# Editing a minibinder against a halobacterial HPr phosphocarrier

The target is an HPr-family phosphocarrier from Halobacteria, possibly one domain of a larger protein.

Target sequence: MERTVTVVPEAGLHARPASKLVQTANRFDADVSIGRANDGDDGLVRADSMLSVSGLNVGHGESVRVVAEGAEAADALDAVCDLLTSEVEEGKESESDDTESADDGGDPT

Starting minibinder: SKFMRVLRKLIAMYKEAKARMKATDDVDEVERILQKTAKRMDNLVFGTKFTEEDEDRMYEEVEKIMLAMLKEYRKRMAKLLAKLAANN

Here is the predicted structure of the unmutated complex.
Amino acid sequence: MERTVTVVPEAGLHARPASKLVQTANRFDADVSIGRANDGDDGLVRADSMLSVSGLNVGHGESVRVVAEGAEAADALDAVCDLLTSEVEEGKESESDDTESADDGGDPT
Amino acid sequence: SKFMRVLRKLIAMYKEAKARMKATDDVDEVERILQKTAKRMDNLVFGTKFTEEDEDRMYEEVEKIMLAMLKEYRKRMAKLLAKLAANN
Repeated sequence: MERTVTVVPEAGLHARPASKLVQTANRFDADVSIGRANDGDDGLVRADSMLSVSGLNVGHGESVRVVAEGAEAADALDAVCDLLTSEVEEGKESESDDTESADDGGDPT
Repeated sequence: SKFMRVLRKLIAMYKEAKARMKATDDVDEVERILQKTAKRMDNLVFGTKFTEEDEDRMYEEVEKIMLAMLKEYRKRMAKLLAKLAANN
């Protein structure tokens, strides 16, 4: 089963987002693959390898195709796509409160 | 520091893999060296606890090292495959 999503993290599929993707894909009993949306099946790489994910060279705002197969394929696809479409950090740092940017009169220290 | 110890180990793994890939003319062995080394790097980084700040830095550093290793792999493979094609 598969889904196409737009990569939201500013770093794209590099560094922290790539590492989180690999860790997320490894949590499920499923084979997860990812590639650039317009590269077709030949562009798919395993999502459980930091080397493979980083090697895609996918940036912020690019579309990727995520393919998952196995016993937990639906759950894996949901988790991976949620990660790719959100700017999520470890823990819960929400930026939905609009007081943080009301002015630059915040703490300069 | 733990960050620097892990980083030095990653760099050593890269240097070893680069040397080993250059030491064989077996294209399957070159591929095997790349994949096994990348897996060792993954296990080291994901198996080590860092502070959040060091974790972010570590993810950046391991990516740089892996991309450098991938570049060396591609260069070595291109050389070997061209040599095989020219001889066959």

All structures and outcomes here are computed by structure prediction, and none is measured in an assay.

## Round 1: A38I+E63R

With A38I+E63R, the binder is predicted to bind far worse than the starting design, which remains the reference. In the reference, A38 on binder helix 2 rests against target L51. E63, on helix 3, hydrogen bonds to target H14, S54 and the backbone of A15. The variant cannot be placed reliably on the target. Isoleucine adds branched bulk and arginine reverses a charge, so either edit could be responsible.

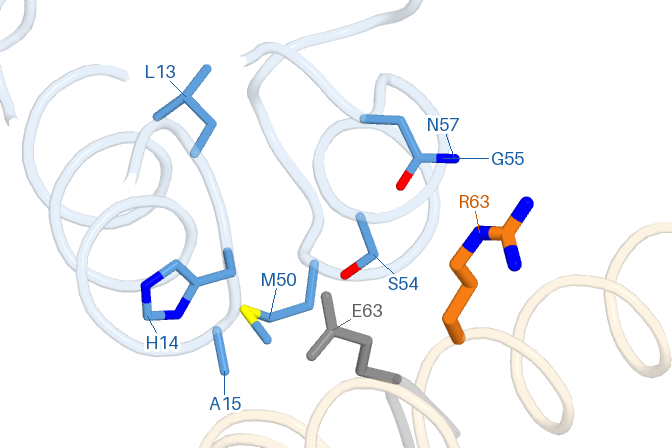
E63R near target H14, A15, M50 and S54, with the old side chain in gray, the new one in orange and target residues in blue. Here and below, any dashes link polar atoms that lie close in one sampled model; some don't hold up in repeat predictions, and the text doesn't count them.

## Round 2: E63S

E63S ranks worse than the reference and is dropped. No dependable pose emerges. Serine can form hydrogen bonds, but it is uncharged and much shorter than glutamate, so it probably cannot engage target H14, A15 and S54 together.

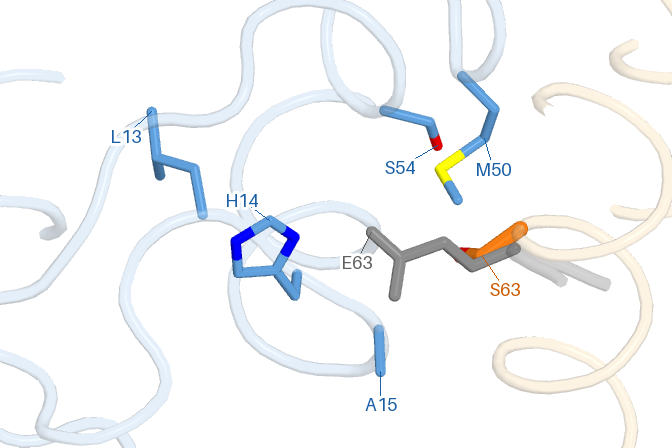
E63S beside target H14, A15, M50 and S54.

## Round 3: L34W

By the model, L34W makes the binder less likely to bind, and the reference stands. L34, on helix 2, makes a nonpolar contact with target L51, whereas the tryptophan variant has no well-defined placement. Tryptophan is also hydrophobic, but its rigid double ring may fit poorly in a space that suits leucine.

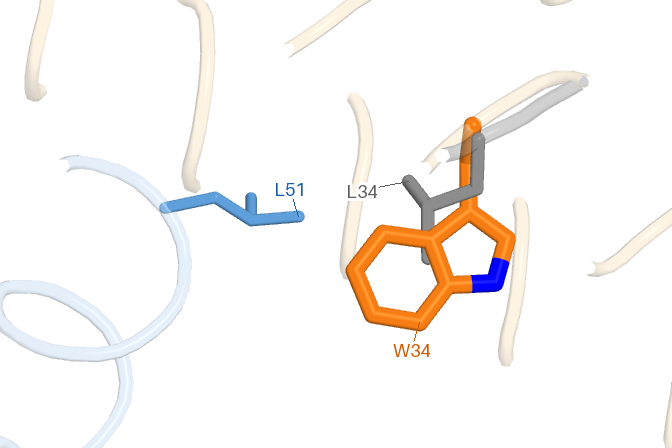
L34W near target L51, with the variant overlaid on the earlier pose.

## Round 4: K36R+E63D

K36R+E63D is predicted to boost binding, and this design becomes the reference. Neither lysine nor arginine at position 36 on helix 2 keeps a steady hold on the target. D63 retains the hydrogen bonds to target H14 and S54, and lies against A15 instead of bonding to its backbone. Aspartate offers the same carboxylate on a shorter, less flexible side chain, which may suit this polar site. Because the edits arrive together, this round cannot credit either one.

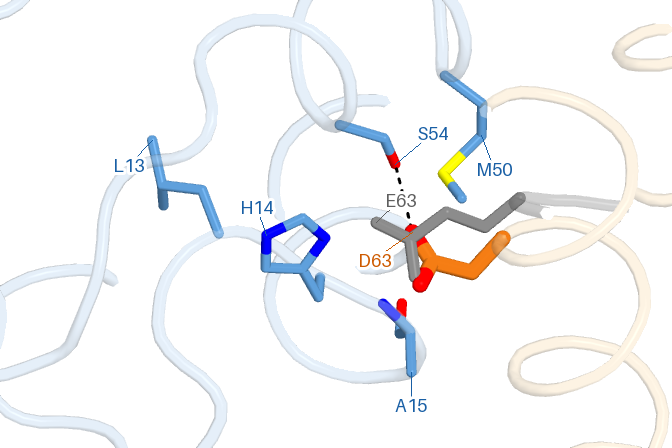
E63D among target H14, A15, M50 and S54.

## Round 5: A38Y

The A38Y variant ranks far worse and is set aside. Alanine meets target L51 with only a methyl group, which suggests that helix 2 passes very close to the target here. A tyrosine ring would need much more room, and the model finds no convincing arrangement for the complex.

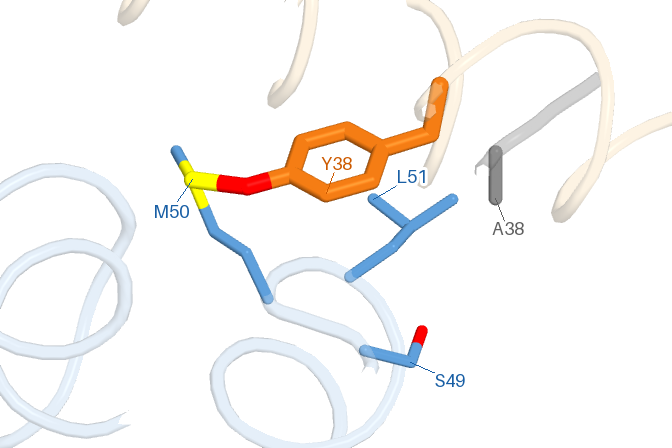
A38Y next to target S49, M50 and L51.

## Round 6: A38K

A38K is predicted to diminish binding sharply, so the reference keeps alanine. The pose is again uncertain. Lysine is flexible, but it brings both length and charge to the spot beside nonpolar target L51. Every replacement tried here is larger than alanine, making lack of space the simplest shared explanation.

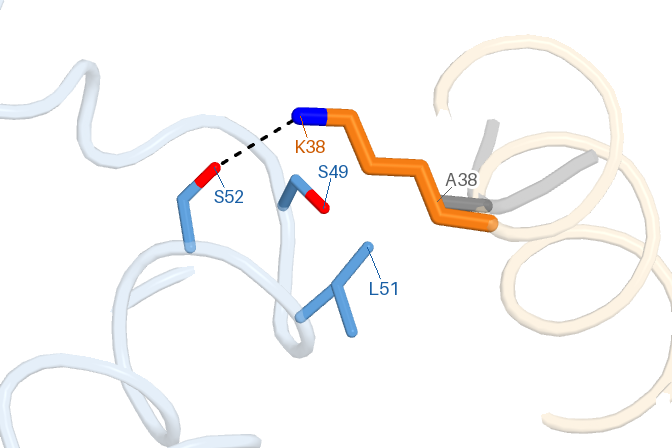
A38K next to target S49, L51 and S52.

## Round 7: L67D+L70V

The pair L67D+L70V leaves the binder far less likely to bind, by the model, and neither edit is kept. Both leucines sit on helix 3, with L67 against target H14 and S54 and L70 against target L51. The variant yields no reliable pose. Aspartate puts a charge where a nonpolar side chain covered the target, while valine has less reach and favors helices less than leucine. Their effects cannot be separated.

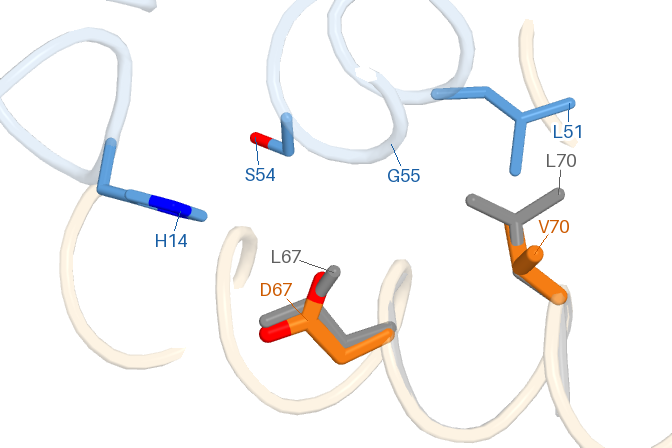
L67D+L70V near target H14, L51, S54 and G55, overlaid on the earlier pose.

## Round 8: L34F

With L34F, the design is predicted to bind far worse, and the reference is unchanged. As with tryptophan, the leucine contact with target L51 gives way to an uncertain pose. Phenylalanine is the smaller of the two yet fares worse, so volume alone is not the explanation. A flat, rigid ring may be the wrong shape for this position.

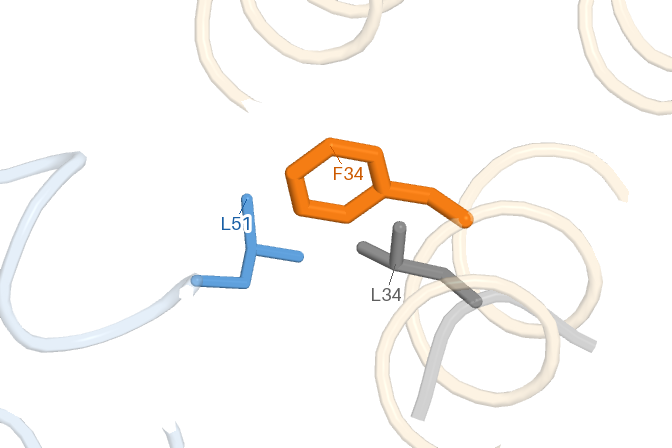
L34F beside target L51.

## Round 9: F46L+D63R

F46L+D63R ranks far below the reference and is discarded. F46, on helix 2, spreads its ring across target S19, V22, Q23 and M50, while D63 hydrogen bonds to target H14 and S54. The model cannot settle on a placement for the variant. Leucine offers less surface than phenylalanine, and arginine replaces a compact hydrogen bond acceptor with a long, positive donor. Both designs carrying R63 fare badly, but each also carries another edit.

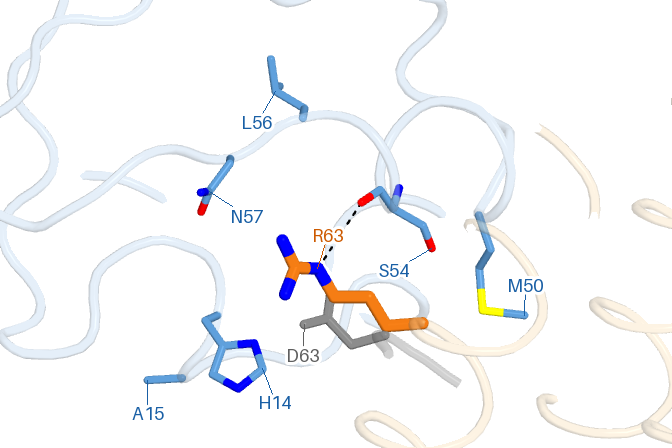
D63R near target H14, A15, M50 and S54.

## Round 10: D63N+L70A

A large loss of binding is predicted for D63N+L70A, so the reference stays. No trustworthy pose shows what becomes of the old contacts. Asparagine keeps the shape of aspartate but loses its charge, which could weaken the bonds to target H14 and S54. Alanine removes most of the side chain that meets target L51. Either change could account for the result.

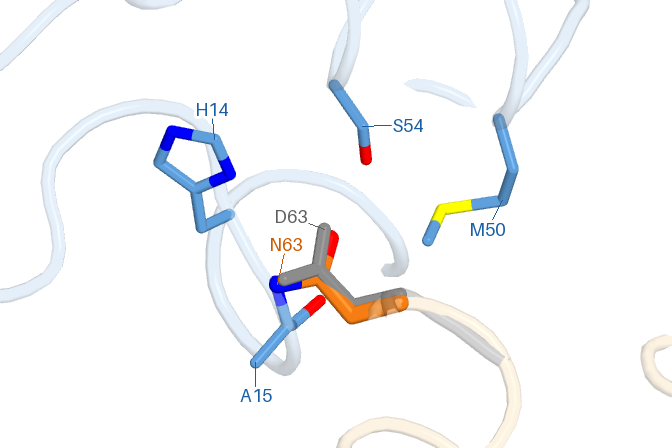
D63N near target H14, A15, M50 and S54, overlaid on the earlier pose.

## Round 11: L70N

On its own, L70N is predicted to bind worse and is not carried forward. N70 still touches target L51, as leucine does, and even adds a hydrogen bond to its backbone. That bond apparently does not repay the cost of taking an amide out of water and giving up a leucine-to-leucine contact. An extra hydrogen bond does not necessarily improve an interface.

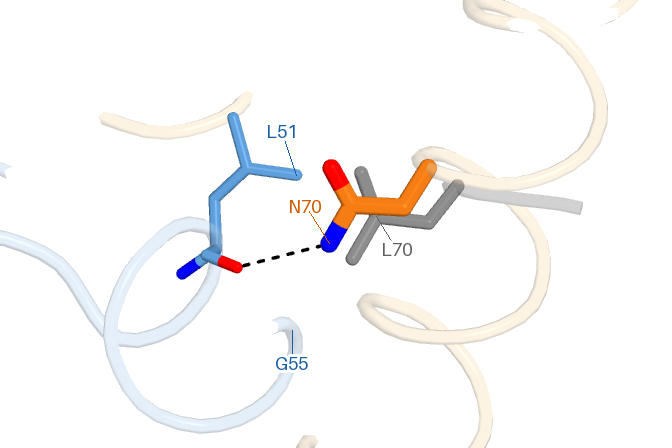
L70N beside target L51 and G55.

## Round 12: T51N

T51N ranks better and gives a new reference. Binder position 51 lies in the loop between helices 2 and 3, where neither threonine nor asparagine makes a lasting contact with the target. The contacts therefore do not explain the gain. Asparagine readily adopts turn conformations, so an effect on the loop is possible, though unproven.

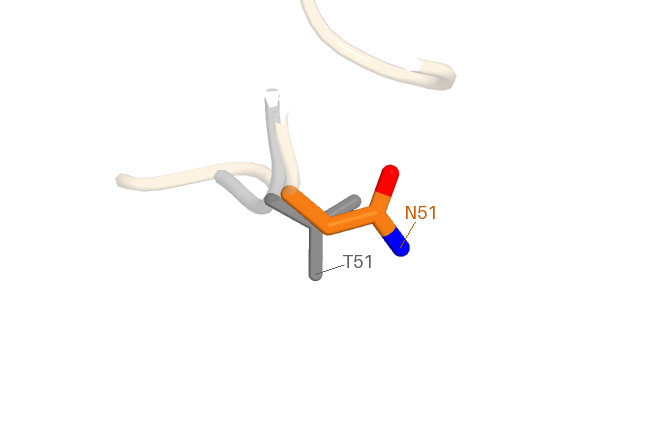
T51N, with no target residue close enough to be drawn.

## Round 13: D42N+L70R

By the model, D42N+L70R is far less likely to bind, and both edits are dropped. D42, on helix 2, hydrogen bonds to the backbone of target M50, and L70 lies against target L51. The variant has no dependable pose. A neutral amide is generally a weaker acceptor than a carboxylate, and arginine brings charge to a nonpolar contact. Both are plausible costs, and this round does not distinguish them.

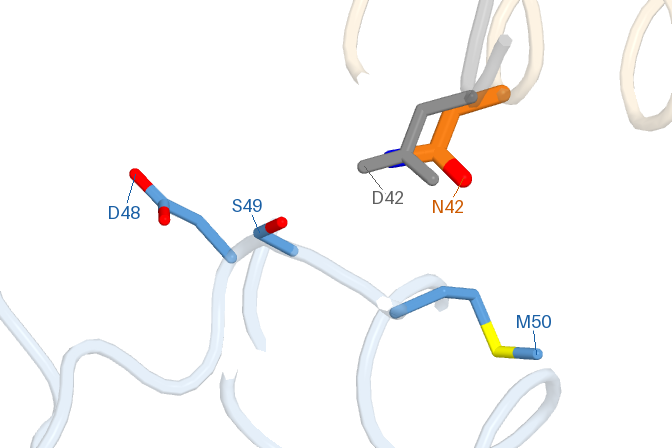
D42N near target D48, S49 and M50.

## Round 14: V62H

V62H is predicted to boost binding, and the edit joins the reference. Valine at this helix 3 position only grazes target M50, whereas histidine makes a full contact with it. Binder D42 now also lies against M50. The longer side chain probably fills space that valine leaves open, and aromatic rings pair well with methionine.

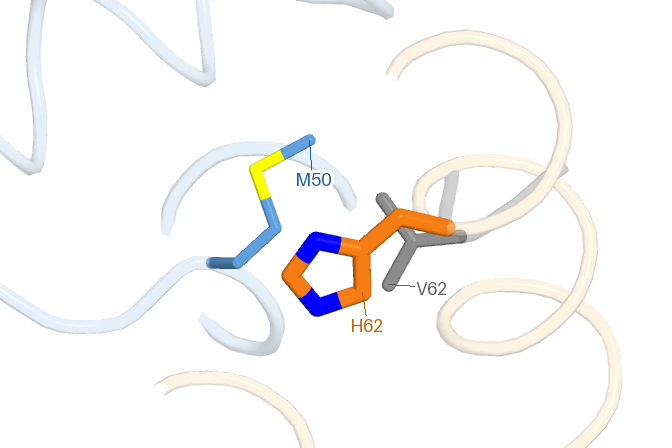
V62H beside target M50.

## Round 15: F46Y

F46Y ranks about level with the reference, which keeps phenylalanine. Tyrosine preserves the ring contacts with target S19, V22 and Q23 and adds a hydrogen bond to S19. Binder D63 also gains one to the backbone of target A15. These bonds bring no clear benefit, perhaps because they replace similar bonds to water. The shared ring seems to matter more than the hydroxyl.

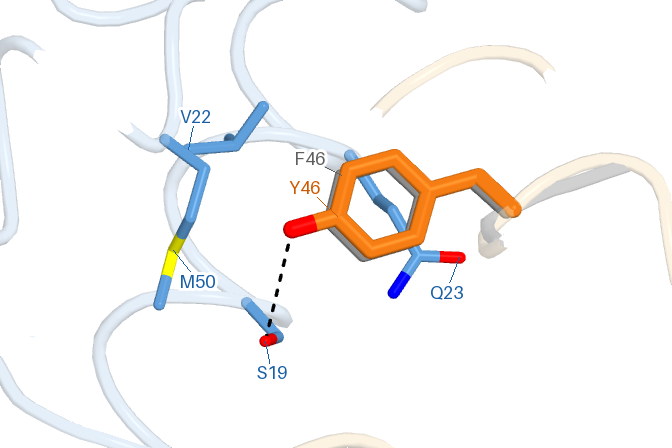
F46Y near target S19, V22, Q23 and M50, with the old binder overlaid on the new pose.

## Round 16: Y59K

The binder carrying Y59K is predicted to bind far worse, and tyrosine stays. From helix 3, Y59 covers target A15, R16 and S19 and hydrogen bonds to Q23. With lysine, the placement becomes unreliable. The likely costs are the loss of a broad ring with a polar tip and the arrival of a positive charge near target R16.

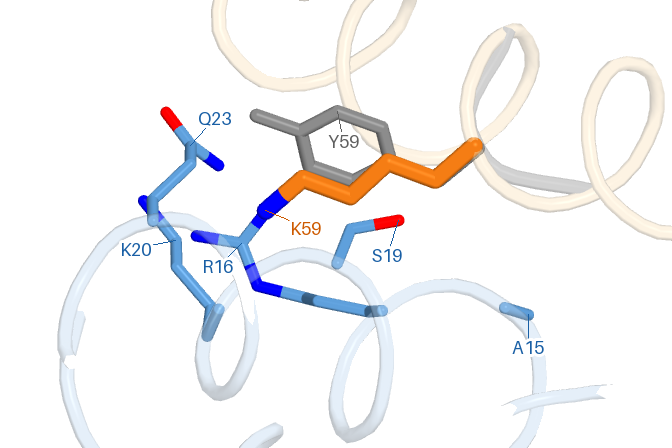
Y59K near target A15, R16, S19 and Q23, overlaid on the earlier pose.

## Round 17: L34I

L34I leaves predicted binding essentially unchanged, so the reference retains leucine. Isoleucine maintains the contact with target L51. Alongside the tryptophan and phenylalanine results, this suggests that the position accepts different branching as long as the side chain is aliphatic and about the size of leucine.

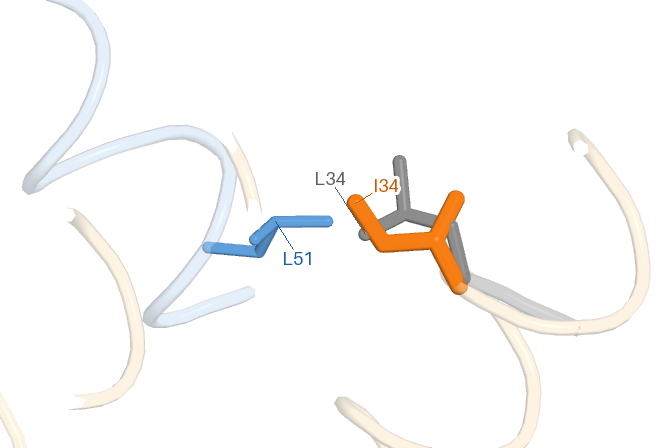
L34I beside target L51, with the old binder overlaid on the new pose.

## Round 18: R74M

R74M is about as likely to bind as the reference, by the model, and is not adopted. R74, farther along helix 3, only brushes target G55, and methionine makes no consistent contact. The position appears to lie at the rim of the interface, where removing a charge matters little.

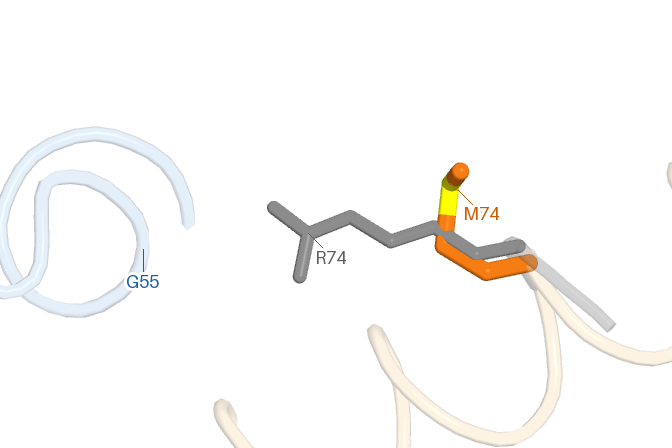
R74M near target G55.

## Round 19: D63E

D63E, which restores the starting residue, ranks far worse, and aspartate is retained. Glutamate keeps the hydrogen bond to target H14 and gains one to the backbone of A15, but it touches S54 without bonding to it. Elsewhere, binder E60 loses contact with target A15, and binder L67 with target H14. The extra methylene may push this stretch of helix 3 out of its close fit. This single edit supports E63D as the source of the gain in round 4, although the surrounding design has since changed.

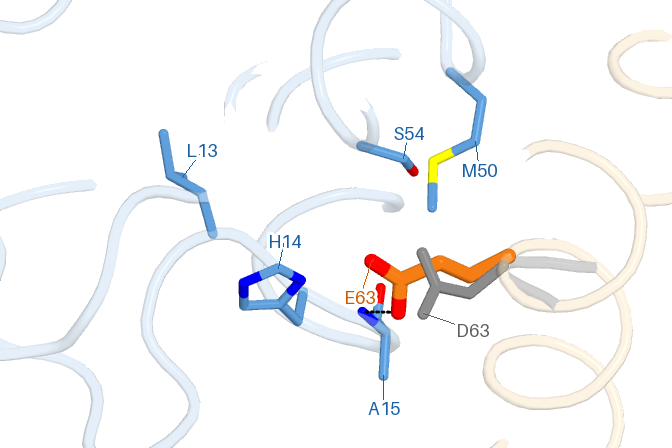
D63E among target H14, A15, M50 and S54, with the old binder overlaid on the new pose.

## The resulting design

The best design is the reference from round 14, carrying K36R+T51N+V62H+E63D. It ranks far better than the start, and its interface is predicted with confidence.

Final sequence: SKFMRVLRKLIAMYKEAKARMKATDDVDEVERILQRTAKRMDNLVFGTKFNEEDEDRMYEEHDKIMLAMLKEYRKRMAKLLAKLAANN

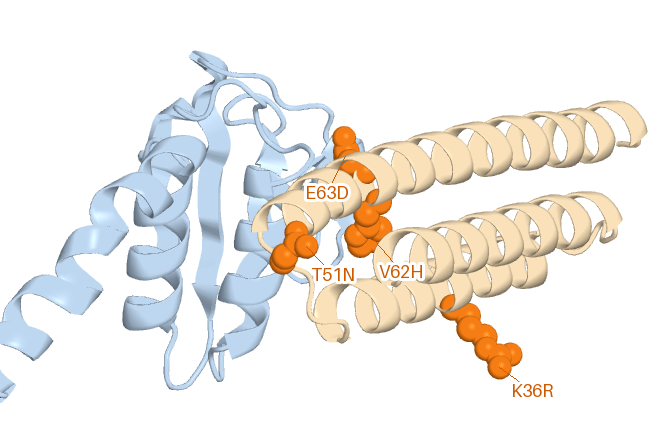
The final complex, with the target in pale blue, the binder in pale orange and the side chains that differ from the start as orange spheres.

## What this target wants from a binder

The predictions favor a close, largely nonpolar fit around target M50 and L51. Binder L34, A38, M66 and L70 surround L51, while M66 and H62 meet M50, whose backbone bonds to binder D42. Position 34 does best with leucine or isoleucine, position 38 with its small alanine, position 62 with histidine over valine, and position 70 with leucine.

At target H14 and S54, the preferred partner is a short carboxylate, binder D63, with L67 alongside. Along target A15, R16, S19, V22 and Q23, the model favors aromatic rings: tyrosine at binder position 59, and phenylalanine or tyrosine at 46. Binder E55 and D56 form salt bridges with target R16, although no edit tests them or M66. Away from the contacts, asparagine is favored at binder position 51 for reasons that remain unclear.

The same predictions argue against aromatic rings at binder position 34, bulky residues at 38, lysine at 59, serine or glutamate at 63, and asparagine at 70. The evidence against changing D42 or L67, or placing arginine at 63, is weaker because it comes only from paired edits.